# Designing a nanobody against an ABM domain-containing protein

The target was an ABM domain-containing protein: MEKVMVYFDMPGVSGEQYDQVWRDLRESGNPTPKGLLHHAAAPTPNSWLVVDVWESEDDFKEFGKTLMPILEKNGFPKGDPVILPLHNMYVSSALHEYESKI

The starting nanobody, numbered sequentially along its chain, was: EVQLVESGGGLVQPGGSLRLSCAASGFTSSIHTTAWFRQAPGKEREGVSGIVSFIDYTYYADSVKGRFTISSDNAKNTVYLQMNSLRPEDTAVYYCARVNGFLFQMFNPEDYDYWGKGTLVTVSS

All structures and binding outcomes here were computed, not measured.

## CDR3 and the target's loop

The first round made L103P in the binder's CDR3, where leucine lay against the target's K78. The short version: likely much worse binding. No reliable complex emerged, perhaps because proline restricted the backbone and removed an amide hydrogen.

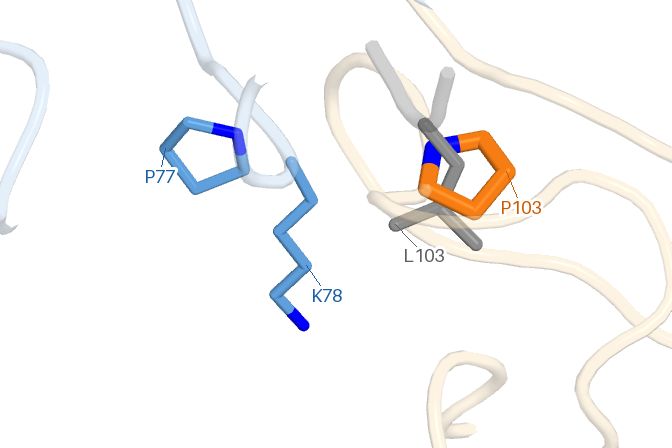
L103P beside target P77 and K78, with the old side chain gray, the new one orange and target residues blue. These views use one predicted model apiece and draw its polar contacts as dashes; the description keeps to bonds found in a majority of the models.

Next came F54N/G101R/L103A. The binder's F54, in CDR2, rested on target E57, F60, K61 and I83, while G101 grazed G79 and D80, and L103 met K78. Predicted affinity turned out far lower. The model found no convincing placement; losing two hydrophobic side chains may have contributed.

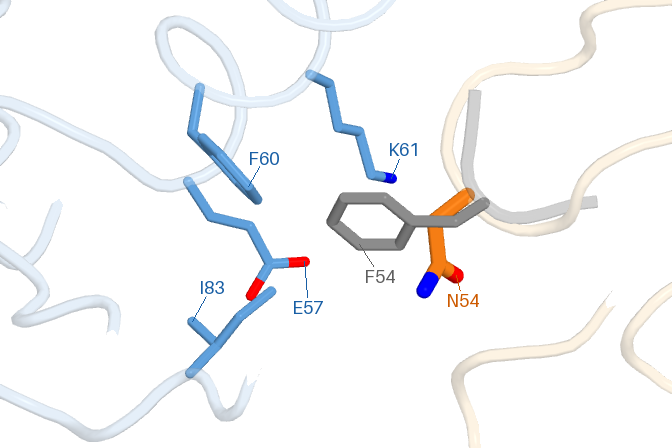
F54N, overlaid on the earlier pose, with target E57, F60, K61 and I83.

Y57W/F104E/Q105S followed. CDR2's Y57 touched target M68 and P69. F104 sat among M68, L71, F76, K78 and G79, with a backbone hydrogen bond to P77, and Q105 hydrogen-bonded to the backbone of E72 and F76. According to the prediction, the binder became much worse at holding the target. Its position was uncertain, and placing a charge in F104's largely nonpolar pocket was one plausible cause.

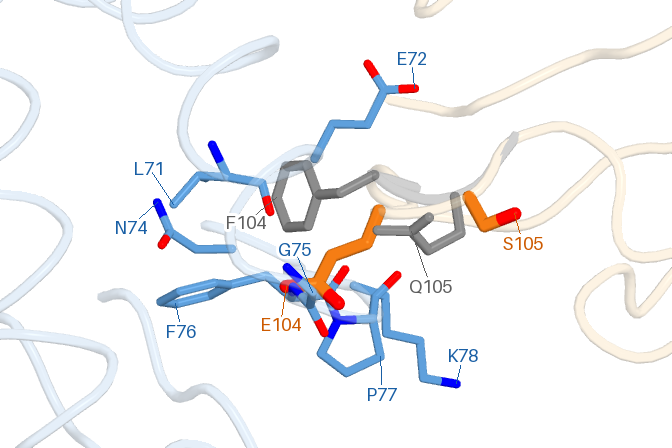
F104E/Q105S, overlaid on the earlier pose, with target L71, E72, F76 and P77.

## CDR2 and the target's helices

F54Y added a hydroxyl to the ring lying on target E57, F60, K61 and I83. Of the starting design and this variant, the better predicted binder was the variant, which became the best design so far. Y54 kept all those contacts and hydrogen-bonded to E57. Tyrosine probably suited a hydrophobic patch with a carboxylate at its edge.

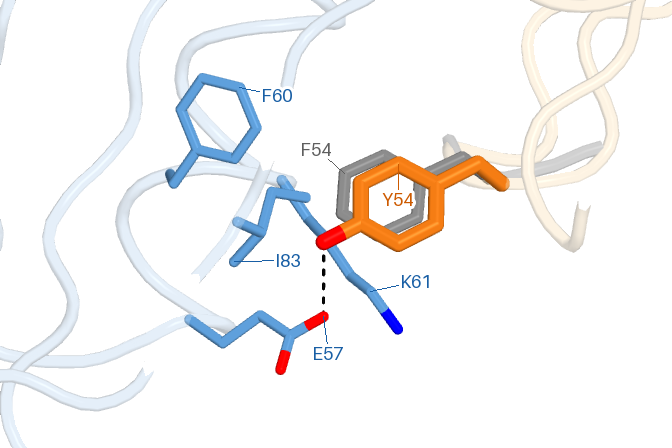
F54Y with target E57, F60, K61 and I83.

In I55K/F102Y/F104K, I55 had lain along target K61, G64, K65 and M68. F102 had touched M68 and P81 and bonded to G79, backbone to backbone, while F104 filled its pocket. This variant was dropped, with far weaker predicted binding. No dependable structure resulted; both new lysines may have been repelled by target lysines.

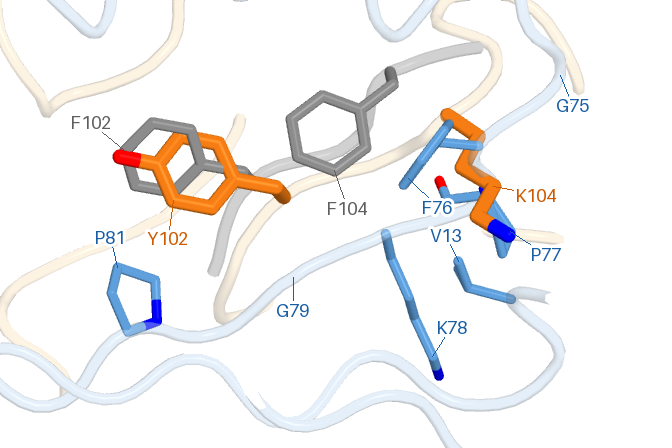
F102Y/F104K, overlaid on the earlier pose, with target F76, K78, G79 and P81.

I55R/G101P changed the same helix-facing isoleucine and the glycine skimming target G79 and D80. In short, binding was likely much worse. With no trustworthy complex, either arginine beside target K61 and K65 or a stiffened CDR3 could have been responsible.

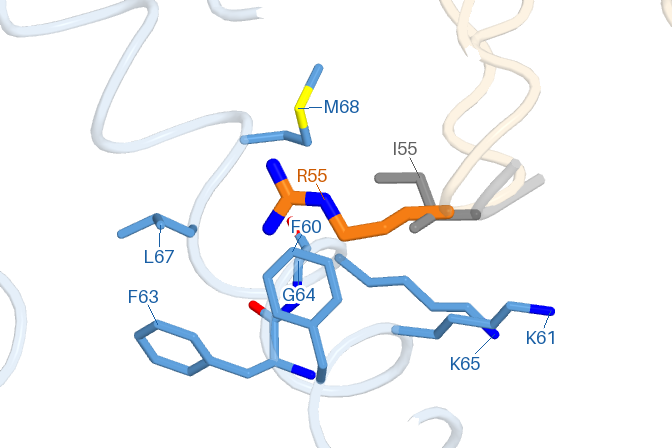
I55R, overlaid on the earlier pose, with target K61, G64, K65 and M68.

## The pocket and its neighbours

Y54F/F104H removed the hydroxyl bonded to target E57 and changed the ring beside M68, L71 and F76. Computed affinity fell steeply. The binder could not be placed with confidence. Since F54 had docked in the starting design, the smaller, more polar histidine was the stronger suspect.

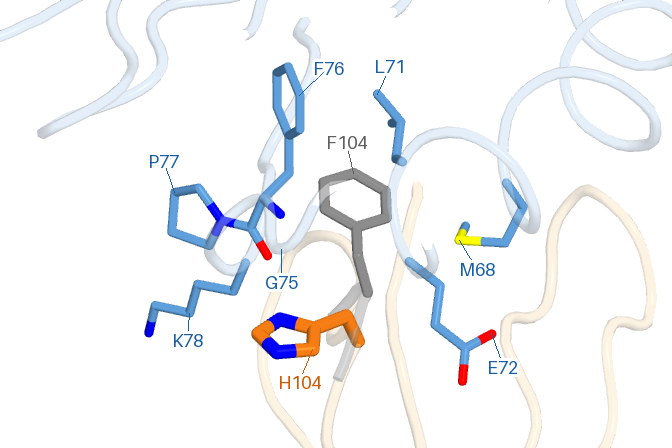
F104H with target M68, L71, F76 and P77.

N100G altered a CDR3 residue with no consistent target contact. By the prediction, the binder held the target about as well as before, so the substitution was not kept. Glycine made no lasting contact either, suggesting that the asparagine side chain had contributed little.

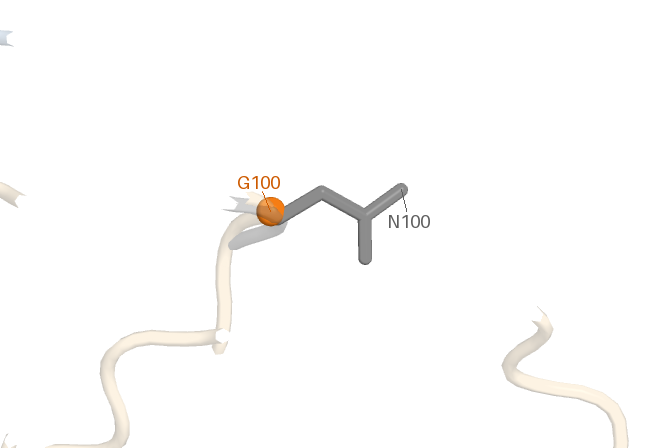
N100G, with no target residue close enough to be drawn.

Y57F/F104W changed Y57, now touching target K65, M68 and P69, and the pocket phenylalanine. Between this variant and the best design so far, the prediction strongly favored the latter. No credible pose appeared. Tryptophan may have been too bulky, though the lost Y57 hydroxyl could also have mattered.

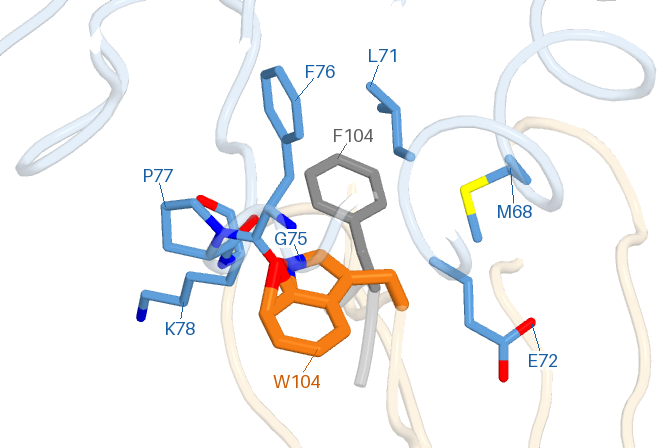
F104W with target M68, L71, F76 and K78.

F102Y/L103Q/F104M replaced the binder's run of residues on target P81, K78 and the pocket, respectively. The variant was discarded, its modelled binding far poorer. Y102 and M104 kept their backbone bonds, but Q103 only brushed M68 and P77. Although Y57 gained a hydrogen bond to target E72, Y54 stopped packing against E57 and I83, suggesting that the binder had shifted unfavorably.

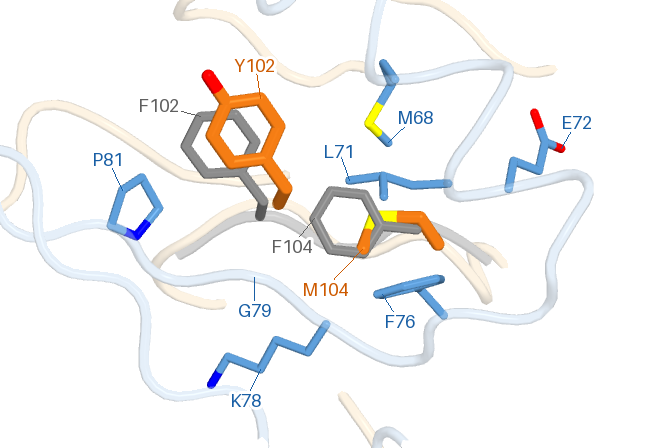
F104M/F102Y with target M68, L71, G79 and P81.

N100G/L103Q/F104Y combined changes at the non-contacting N100, the leucine on target K78 and the pocket ring. The short version: likely better binding, and all three were carried forward. Y104 retained the pocket, packing against P77 instead of bonding to its backbone. G100's backbone hydrogen-bonded to K78, and Q103 grazed M68 and K78. The binder's I31, V99 and Q105 also gained contacts with P81, K78 and G75, respectively. CDR3 may have settled more closely, though no single substitution could be credited.

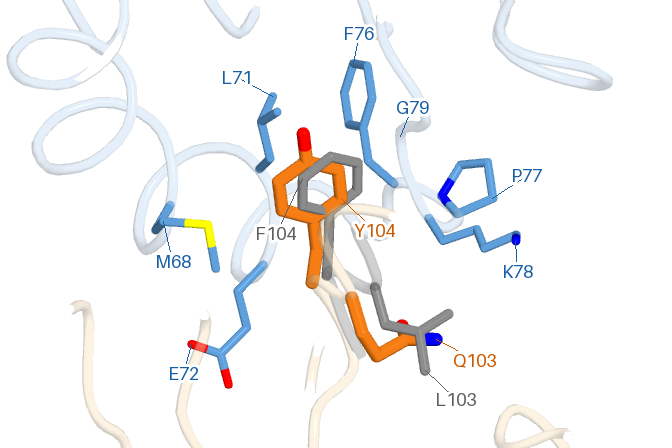
F104Y/L103Q with target M68, L71, F76, P77 and K78.

## CDR1 and the wider contact surface

I31Q/Y104F changed the CDR1 isoleucine touching target P81 and removed the pocket ring's hydroxyl. Expected affinity came out much lower. Q31 hydrogen-bonded to P81's backbone and F104 regained the P77 bond, but the binder's I55, V99 and Q105 lost their packing on K65, K78 and G75. The added bonds apparently did not make up for a looser fit.

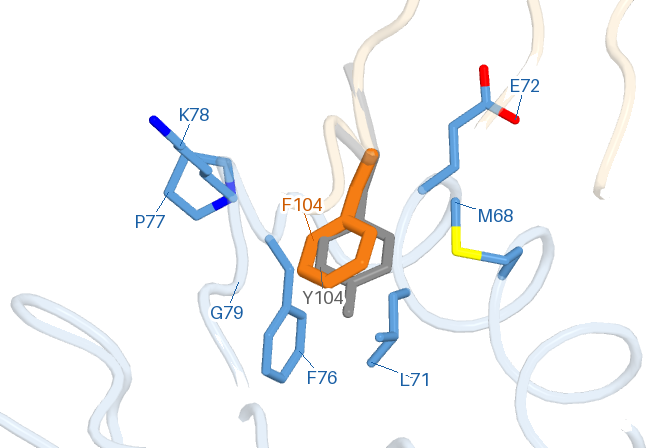
Y104F with target M68, L71, F76 and P77.

Y54F/Y104T replaced the tyrosines at target E57 and in the pocket. The prediction made the binder far worse at holding on. F54 lacked the E57 bond, and Q105 lost its bond to F76. T104 hydrogen-bonded to the backbone of F76 and P77 but packed only against M68 and L71, probably leaving the pocket underfilled.

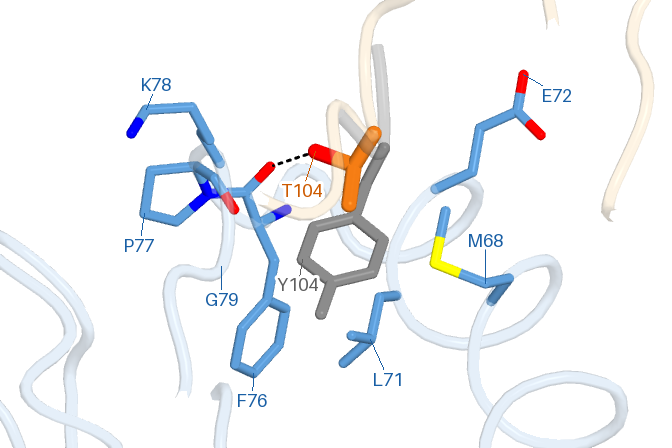
Y104T with target M68, L71, F76 and P77.

Y54F/G100D/Q103L altered the residues bonded to target E57 and K78, plus the glutamine grazing M68 and K78. Of the two designs, the best design so far remained the better predicted binder. L103 packed on K78 and Y104 bonded to P77, but the E57 bond vanished and D100 scarcely reached K78 despite their opposite charges. The lost bonds at 54 and 100 may explain the decline.

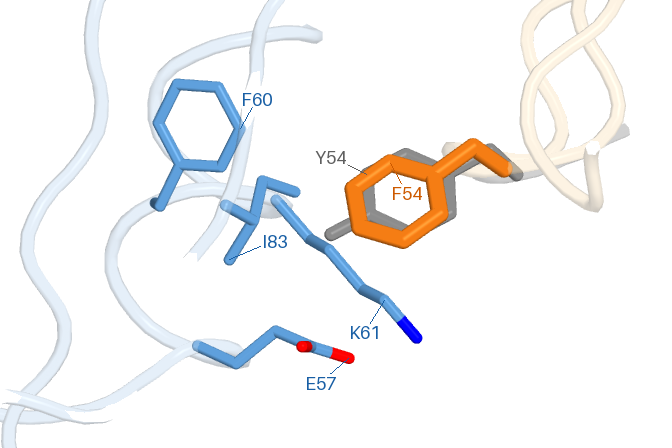
Y54F with target E57, F60, K61 and I83.

G101Q/Y104D changed the glycine near target G79 and D80 and the tyrosine in the pocket. This variant was set aside, with much weaker computed binding. It had no reliable docked structure. Burying aspartate was probably costly, and position 101 may have had little room for a side chain.

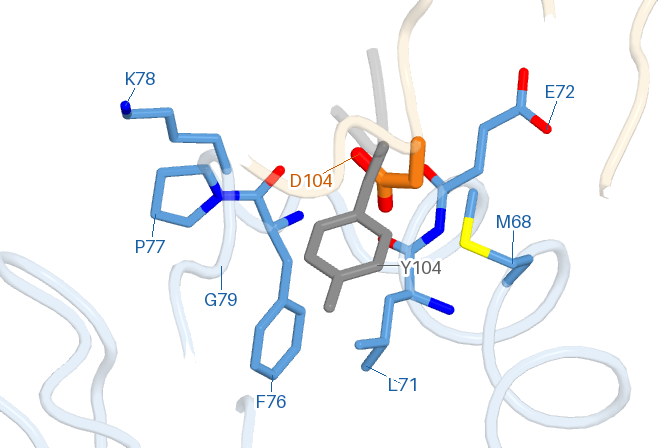
Y104D, overlaid on the earlier pose, with target M68, L71, F76 and K78.

In I31M/I55Y/Y59L, I31 had touched target P81, I55 the helix from K61 to M68, and CDR2's Y59 had met M68. In brief, binding was likely far worse. M31 moved to I83, Y55 missed K65, and L59 made no stable contact. V99 and Q105 also lost packing, so the changes may have unsettled CDR3.

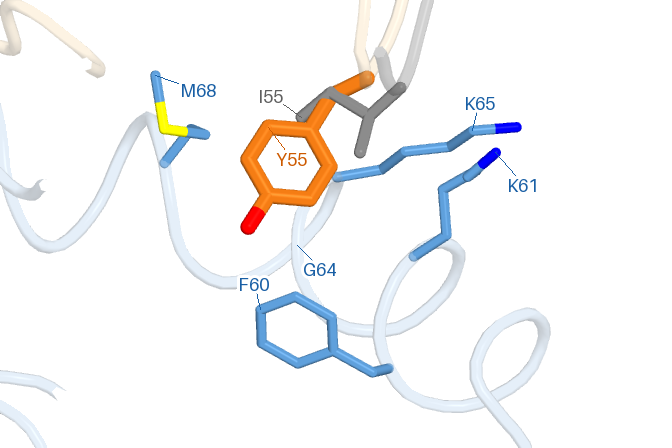
I55Y with target K61, G64, K65 and M68.

F102L/D111E changed two CDR3 residues: F102, which touched target M68 and P81 and bonded to G79's backbone, and D111, which had no persistent contact. Predicted affinity turned out higher, and both were kept. L102 preserved the G79 bond and P81 contact but left M68, I31 lost P81, and E111 stayed clear of the target. These contacts did not explain the gain.

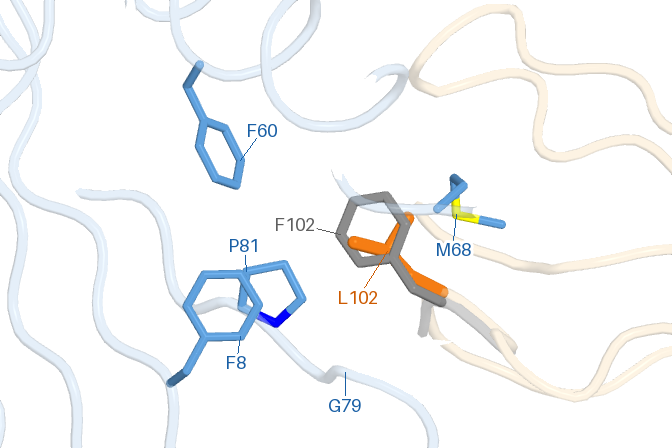
F102L with target F8, F60, M68, G79 and P81.

## The whole interface

The best design overall carried F54Y/N100G/F102L/L103Q/F104Y/D111E. Its interface was confidently modelled, and it was predicted to bind far better than the starting nanobody.

Its sequence was: EVQLVESGGGLVQPGGSLRLSCAASGFTSSIHTTAWFRQAPGKEREGVSGIVSYIDYTYYADSVKGRFTISSDNAKNTVYLQMNSLRPEDTAVYYCARVGGLQYQMFNPEEYDYWGKGTLVTVSS

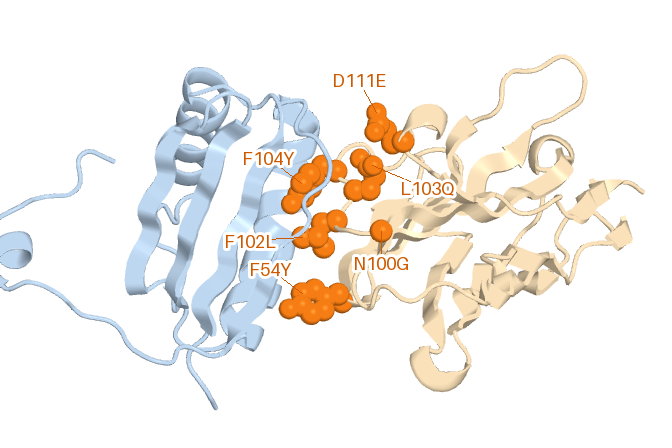
The final complex, with the target pale blue, the binder pale orange and side chains that differ from the start as orange spheres.

The predictions favored two aromatic anchors on the binder. Tyrosine at 54 covered target F60, K61 and I83 while hydrogen-bonding to E57, the only gain traced to a single substitution. At 104, tyrosine or phenylalanine fitted the pocket around M68, L71 and F76, with tyrosine in the best design.

Around these anchors, the favored binder had hydrophobic I55 and aromatic Y57 against the target's helical surface, V99 on K78 and leucine at 102 on P81. Backbone hydrogen bonds from G100 to K78 and L102 to G79, plus Q105's bonds to the backbone of E72 and F76, secured CDR3.

The predictions argued against proline at 103. They also disfavored designs with charged, small, flexible or oversized residues at 104, positive charge or a ring at 55, or anything tried in place of G101, although those substitutions always came with others.